Mutational analysis of a minibinder against a Microbacterium cysteine-rich secretory protein

The target is a cysteine-rich secretory protein family member from Microbacterium sp. SA39, possibly a single domain of it: MLAEVARAHSQDMADKAYFSHTSLDGRSPWDRLEAAGYSDGSGENIAAGQSTAQSVMSSWMNSAGHKANILNCDSTTMGVGIGHGGPHGIYWTQMFGRS

The starting design is a minibinder of 76 residues: QNYFEVPFDDNGLDVIENFELDDDDDDEDDYIKRQIVILQIYLLIEHLKYKKKIGLITPKTDKILKKLKKKLKKLI

Computed backbone of the complex, before any changes:
Amino acid sequence: MLAEVARAHSQDMADKAYFSHTSLDGRSPWDRLEAAGYSDGSGENIAAGQSTAQSVMSSWMNSAGHKANILNCDSTTMGVGIGHGGPHGIYWTQMFGRS
Amino acid sequence: QNYFEVPFDDNGLDVIENFELDDDDDDEDDYIKRQIVILQIYLLIEHLKYKKKIGLITPKTDKILKKLKKKLKKLI
């Protein structure tokens, strides 16, 4: 559930050439999760352009907001997804949940 | 499926270990699967390291961290 929503958002960002937590149709990460039947979302991290997991991880851990999501002990599970294309070539999304 | 959820508890390692990588080929799909697994391992390591730092550990935490770091080194 989390991973599939993450993949879809990454690919949507690539397909429509934008980089934002908010989709071009106005949906938030929580709206996208709820549409997939998930109501316990607890965070989202995104990245664009990095070609390796190590590079993405380094960027997220050097950003206070992204790092806080990764270290949030209220989160019990996560999923990640990758999309290809667009101006940056590759997009990454991580979704967190409490259930 | 190329995509899976990873719990932030003692079961997270088992989920990652049960996800098999067929990376004998330089197929782009195999590269993507590999990066997802590597990212999930990094993320679980950092989350568990923080839990250990603040005292939210189980008897298995150190063993799980050791296994995750070993698996990570084989993939990168």

The site spans the target's N-terminus, strands carrying Thr76 to Ile82 and Trp92 to Phe96, a helical surface around Ala53 and Met57, and a loop containing Cys73. The binder approaches it with its first strand and second helix. All structures and binding effects described here come from computation, not from experiment. Each trial is compared with the template, the best design up to that point, which is initially the starting design.

The first trial combines Phe4Ile, Glu46Arg and Tyr50Asp and is predicted to diminish binding sharply. On the binder's helix, Arg46 keeps the glutamate's contacts with target Met57 and Met61, but Asp50 reaches only Leu71, where tyrosine also covered Cys73. Ile4, like the phenylalanine, only grazes the target. A short carboxylate is probably a poor substitute for a ring on this nonpolar patch.

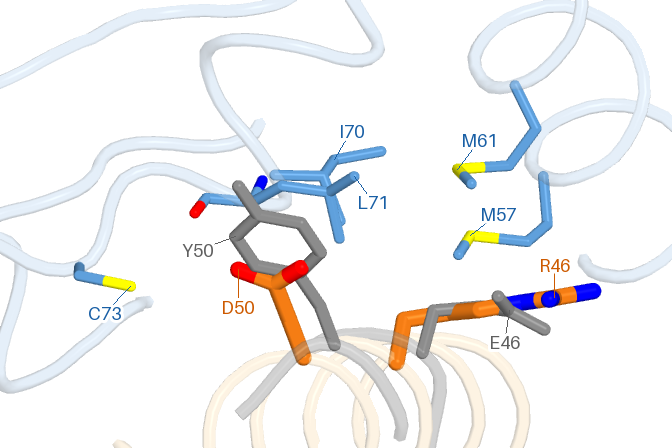
Glu46Arg and Tyr50Asp near target Met57, Met61, Leu71 and Cys73, with old side chains in gray, new ones in orange and target residues in blue. Here and below, any dashes link polar atoms that lie close in one sampled model; the text goes by what most predictions agree on, which may be fewer bonds.

With Pro7Ala, Phe8Trp and Leu56Tyr, the modelled interaction gets weaker. Trp8, just past the binder's strand, keeps most of the phenylalanine's contacts but loses target Thr77, as does the backbone of binder Val6. Tyr56 leaves target Cys73, and position 7 stays marginal. The larger indole may crowd the end of the strand.

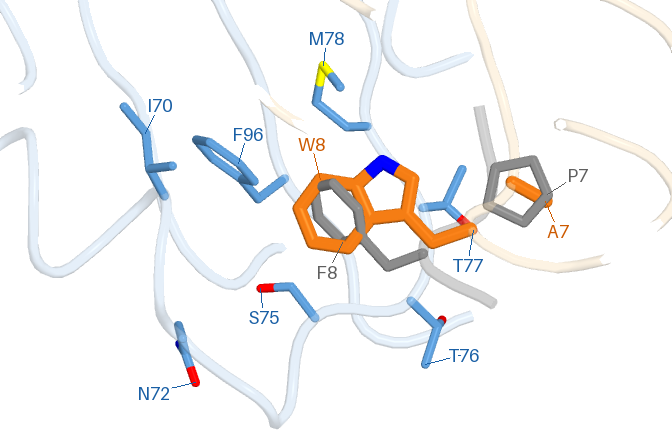
Phe8Trp and Pro7Ala beside target Ser75, Thr76, Thr77, Met78 and Phe96.

Ile38Tyr with Leu56Val comes out behind in the prediction. The helical Ile38 rests against target Ala53, which tyrosine merely brushes, and the shorter Val56 no longer reaches target Cys73. Either loss of nonpolar contact could contribute.

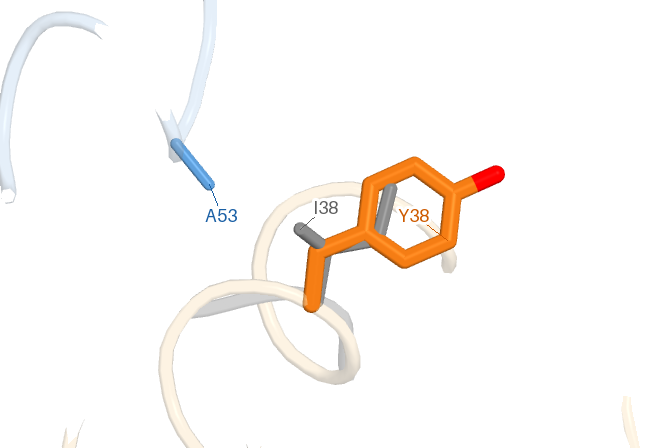
Ile38Tyr next to target Ala53.

A design carrying Phe4Ser, Phe8His and Ile54Phe is predicted to bind much more weakly. The binder shifts, and none of the new residues holds a lasting contact. Phe8 had lain against target Ser75 to Met78 and Phe96, so the more polar histidine plausibly removes a hydrophobic anchor.

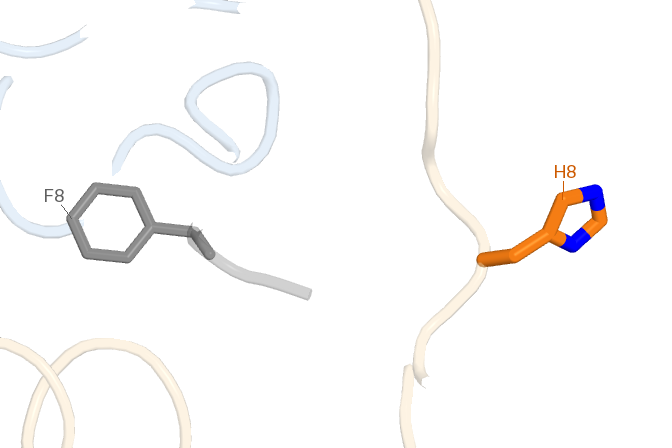
Phe8His, with the old binder superimposed on the new pose and no target residue near enough to draw.

Phe4Tyr, Glu5Val and Leu39Met together are predicted to diminish binding. Met39 retains the leucine's hydrophobic surroundings and adds target Val56, while Tyr4 remains peripheral. Val5 touches target Leu2 and Thr77 but cannot make the glutamate's hydrogen bonds to the backbone of Met1, Leu2 and Ala3, which may be the costlier change.

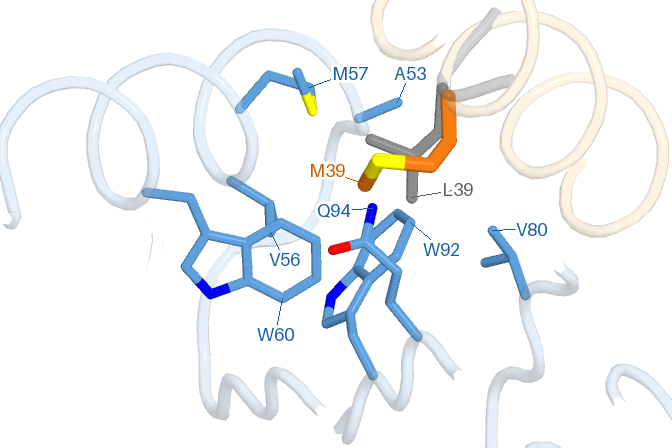
Leu39Met among target Ala53, Val56, Met57, Trp60, Val80 and Trp92.

The modelled interaction gets far weaker with Glu5Lys, Tyr31Leu and Leu39Asp. The binder adopts another pose, with the Lys5 backbone paired to target Ser75. Leu31 lacks the tyrosine's hydrogen bond to target Ser51, and Asp39 touches only target Ile82 and Trp92. Burying a carboxylate in the former leucine pocket would be costly, and may be one cause of the rearrangement.

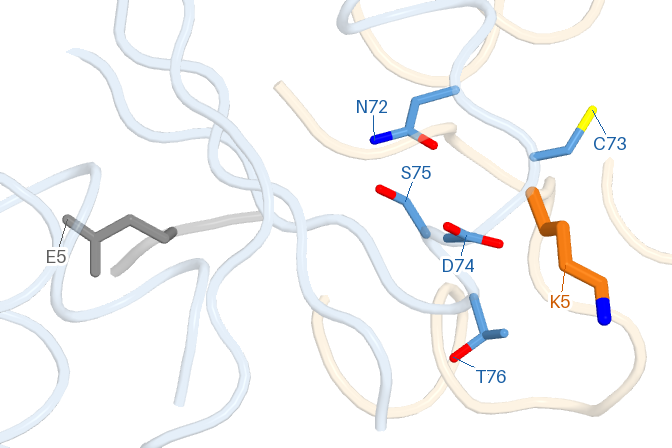
Glu5Lys near target Asn72 to Thr76, with the old binder superimposed on the new pose.

Phe8Leu, Leu43Thr and His47Tyr are jointly predicted to boost binding. Leu8 preserves the phenylalanine's contacts with less bulk. Thr43 gives up target Met57 but meets Phe96 and hydrogen bonds to Gln94, a polar group that leucine could only lean against. Tyr47 exchanges the histidine's bond to target Ile70 for bonds to the backbone of Cys73 and Ser75. Better matching of polar groups is a likely explanation, and this design becomes the template.

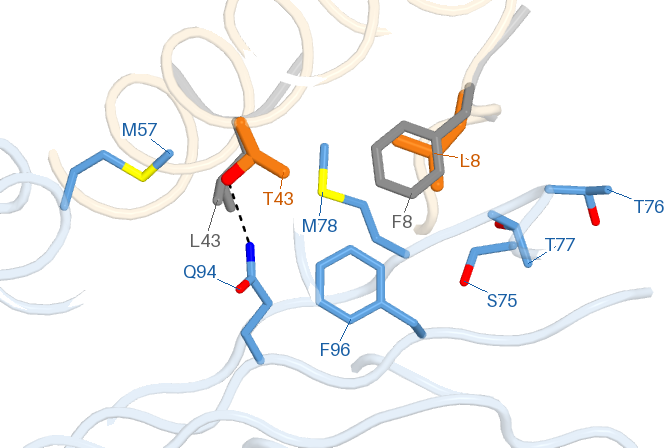
Phe8Leu and Leu43Thr with target Met57, Thr76, Met78, Gln94 and Phe96.

Adding Asp10Glu, Phe19Met and Ile36Leu gives a design that comes out ahead in the prediction. Positions 10 and 19 stay off the interface. Leu36 extends the isoleucine's contact with target Val80 and Ile82 to Gly81, and binder Asn2 now lies against target Arg7 and pairs with the Ile82 backbone. Leucine may fit this strand surface better, although indirect effects of the other mutations cannot be excluded. All three are carried forward.

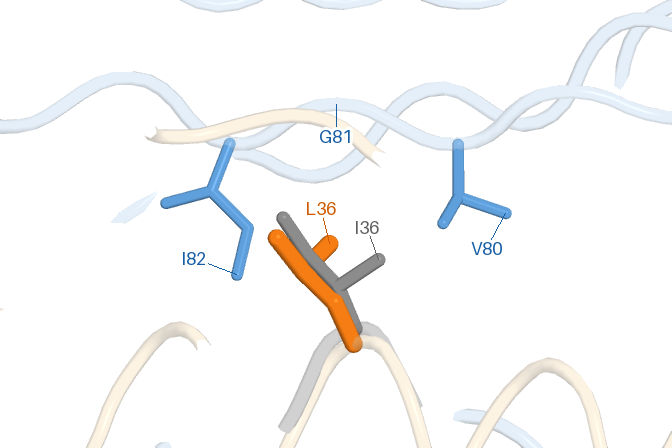
Ile36Leu over target Val80, Gly81 and Ile82.

Tyr3His with Tyr42Lys comes out far behind in the prediction. In the template, Tyr3 lies along target Ala3, Glu4 and Arg7 and hydrogen bonds to Glu4, while Tyr42 covers target Gln54 and Met57. The pose changes and neither replacement stays engaged, suggesting that one or both tyrosines help position the binder.

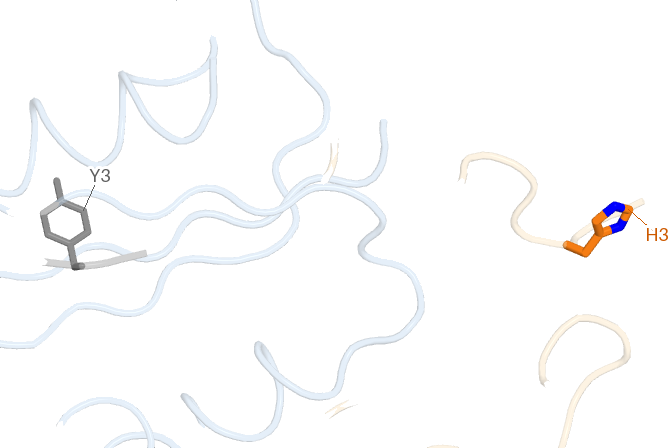
Tyr3His, with the old binder overlaid on the new pose and no target residue within drawing range.

The pair Phe4Ala and Leu36Met is predicted to bind more weakly. Ala4 loses the backbone hydrogen bond that Phe4 makes with target Val80, Met36 loses target Gly81, and binder Asn2 disengages. Alanine favors strands less than phenylalanine does, which could loosen the pairing.

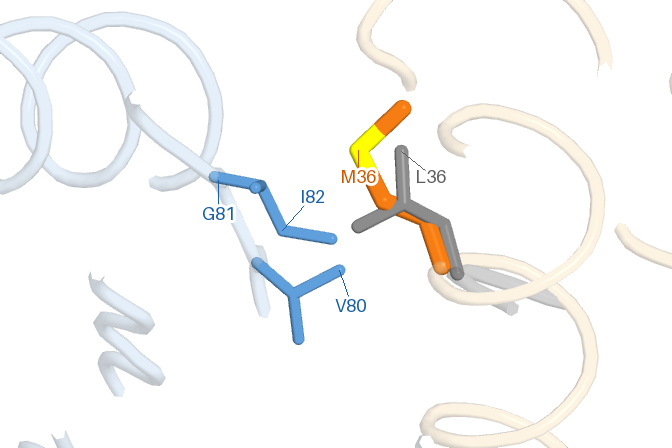
Leu36Met beside target Val80, Gly81 and Ile82.

Tyr3Ile, Pro7Val and Leu56Val are predicted to diminish binding greatly. Ile3 keeps none of the tyrosine's contacts with the target's first helix, and binder Asn2 again comes away. Positions 7 and 56 contribute little contact in the template, so the loss of the tyrosine is the likeliest cause.

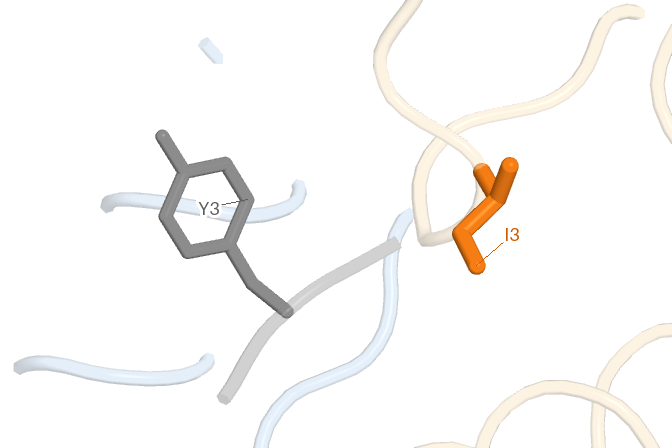
Tyr3Ile, with the old binder laid over the new pose and no target residue close enough to show.

Under Glu5Arg and Leu56Gly, the modelled interaction weakens. Arg5 finds the backbone of target Ser99 but abandons the hydrogen bonds to Met1, Leu2 and Ala3, and Gly56 gives up a faint contact with target Cys73. Exposed backbone amides at the start of a helix generally suit a carboxylate better than a cation.

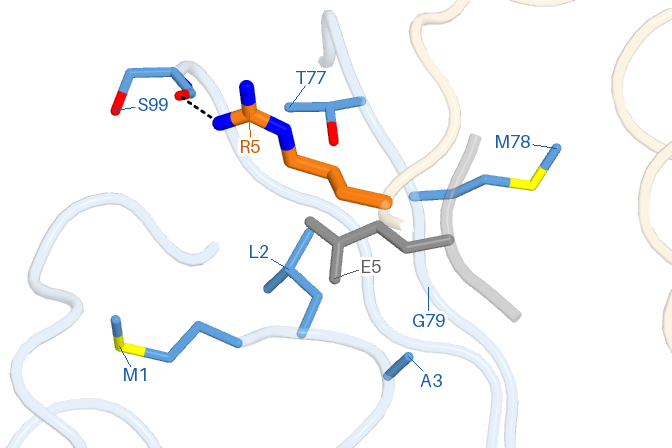
Glu5Arg with target Met1, Leu2, Ala3, Thr77 and Ser99.

Gln40Lys and Glu46Ala leave the design behind in the prediction. Lys40 still lies against target Met78 and Val80 but lacks the glutamine's hydrogen bond to the Met78 backbone. Ala46 keeps target Met61 and loses Met57. A charge against nonpolar strand residues may be unfavorable, as may the reduced cover of the methionines.

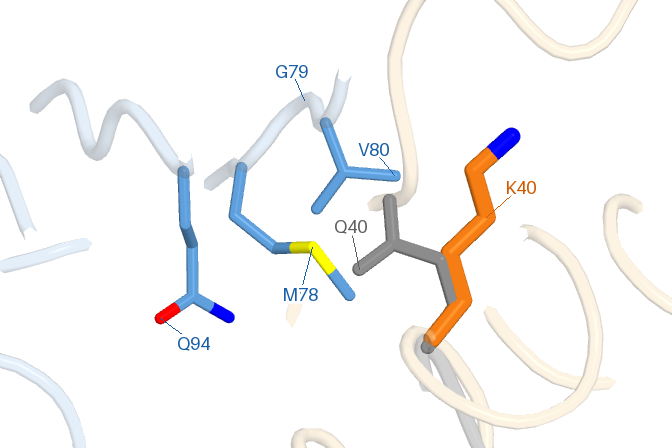
Gln40Lys near target Met78, Gly79, Val80 and Gln94.

Weaker binding is also predicted for Tyr3Glu, Phe4Arg and Leu39Met. Glu3 forms a salt bridge with target Arg7 but sits close to the like charge of target Glu4, which may offset it. Arg4 loses the backbone bond to target Val80, and Met39 trades target Met57 for Val56.

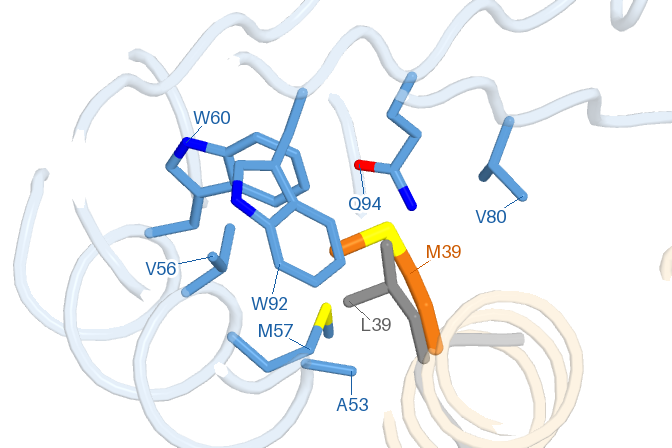
Leu39Met surrounded by target Ala53, Val56, Met57, Trp60, Val80 and Trp92.

The combination of Phe4Met, Glu5Ala and Tyr47Leu is predicted to diminish binding. Each replacement removes hydrogen bonding to the target's backbone: position 4 to Val80, position 5 to the N-terminus, and position 47 to Ser75. Leu47 settles against target Leu71 instead of Cys73, which apparently does not compensate.

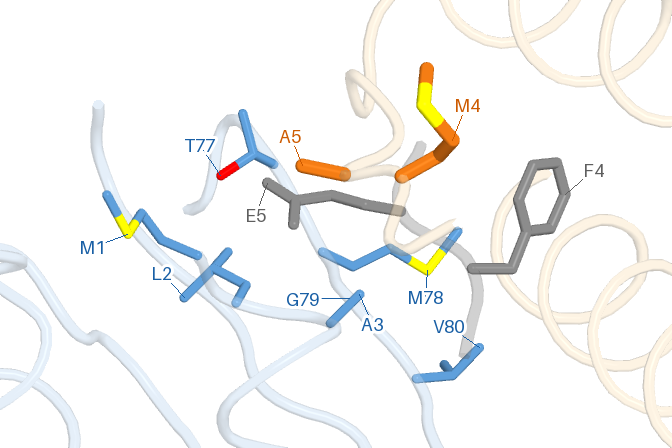
Glu5Ala and Phe4Met near target Met1 to Ala3 and Met78 to Val80.

With Leu8Phe, Tyr31Asp and Thr43Ile, the binder is predicted to bind far more weakly. Phe8 touches the same residues as leucine. Ile43 gains target Met57 and Trp60 but cannot hydrogen bond to Gln94, and Asp31 loses the bond to target Ser51. These polar interactions may matter more than added hydrophobic contact.

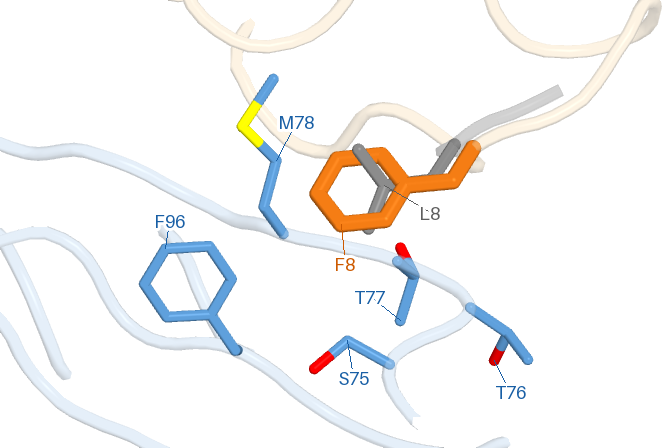
Leu8Phe against target Ser75, Thr76, Thr77, Met78 and Phe96.

The modelled interaction gets stronger with Val6Ile and Gln40Ala. Ile6 keeps the valine's backbone pairing and side-chain contact with target Met78, though not its bond to Thr77. Ala40 gives up the glutamine's hydrogen bond and only skims Met78. The contacts do not explain the gain, though a smaller residue at 40 might make room for a larger one at 6. This design becomes the template.

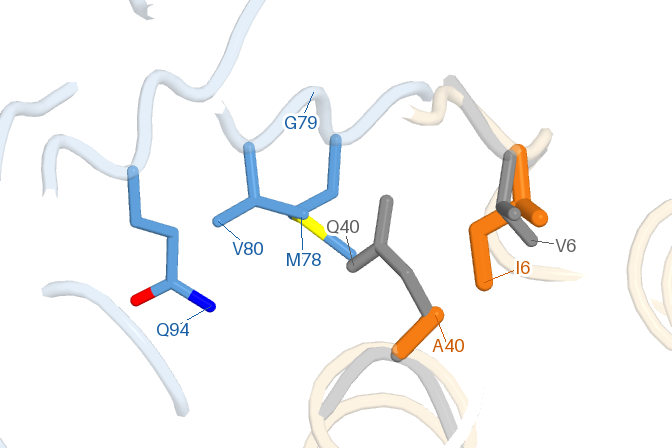
Val6Ile and Gln40Ala around target Met78, Gly79, Val80 and Gln94.

Phe4Tyr, Glu46Arg and Leu56Met come out behind in the prediction. Tyr4 keeps the backbone bond to target Val80 and Met56 still meets target Cys73, but Arg46 loses target Met57. Binder Tyr3 also loses its hydrogen bond to target Glu4. These modest changes point to no single cause.

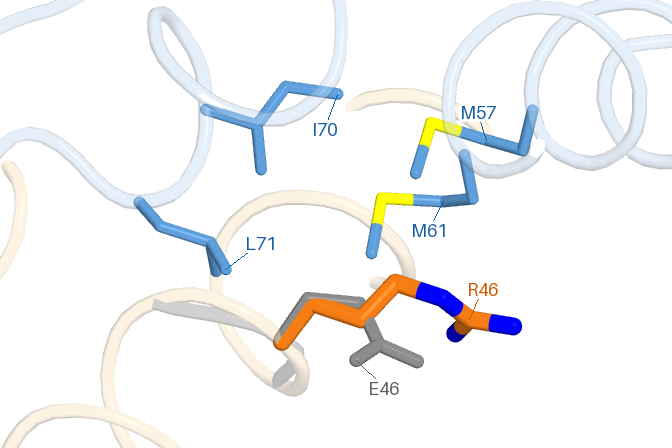
Glu46Arg near target Met57, Met61, Ile70 and Leu71.

Tyr3Phe, Glu5Asp and Ile54Ser are predicted to diminish binding severely. Asp5 retains the hydrogen bonds to the target's N-terminus but loses Thr77 and Gly79, and Ser54 drops a faint contact with target Cys73. Phe3 leaves the target's first helix for Val80, and the backbone pairing of binder Asn2 and Phe4 is lost. The tyrosine hydroxyl may therefore help hold this end of the strand.

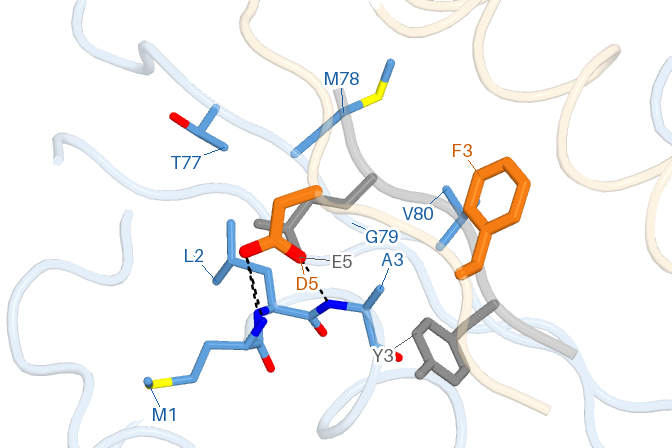
Glu5Asp and Tyr3Phe with target Met1 to Ala3 and Thr77 to Val80.

The best design overall carries Val6Ile, Phe8Leu, Asp10Glu, Phe19Met, Ile36Leu, Gln40Ala, Leu43Thr and His47Tyr. It comes out far ahead of the start in the prediction, with a confidently modelled interface. Its sequence is: QNYFEIPLDENGLDVIENMELDDDDDDEDDYIKRQLVILAIYTLIEYLKYKKKIGLITPKTDKILKKLKKKLKKLI

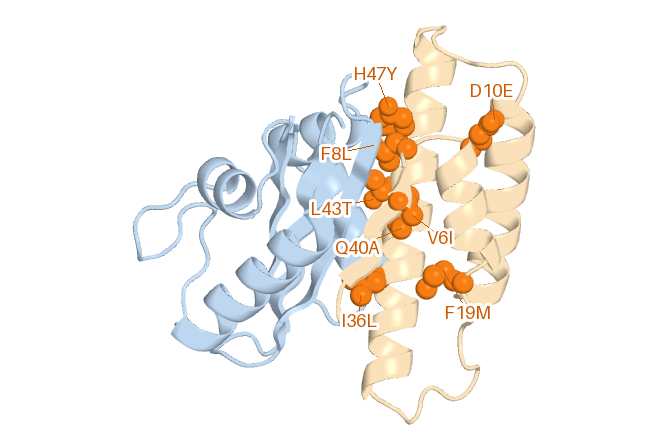
The final complex, with the target in pale blue, the binder in pale orange and side chains that differ from the start as orange spheres.

Because mutations are always tested in groups, preferences at individual positions remain inferences. The predictions favor a binder strand that pairs with the target's backbone from Thr76 to Ile82, through positions 2, 4, 6 and 8. Along it they favor tyrosine at 3 against target Glu4 and Arg7, phenylalanine at 4, glutamate at 5 for the target's N-terminal amides, and aliphatic side chains at 6 and 8 against target Met78.

On the binder's helix, the predictions favor leucines at 36 and 39 over the hydrophobic surface around target Val80, isoleucine at 38 against target Ala53, alanine at 40 alongside Ile6, and threonine at 43 to meet target Gln94. Tyrosines at 31 and 47 bond to the target's backbone, while Tyr42, Glu46 and Tyr50 cover target Met57, Met61 and the Cys73 loop. The changes to avoid, on the same computed evidence, are new charges at positions 39, 40 and 50, tryptophan or histidine at 8, and replacement of Tyr3, Phe4 or Glu5, even by close chemical relatives.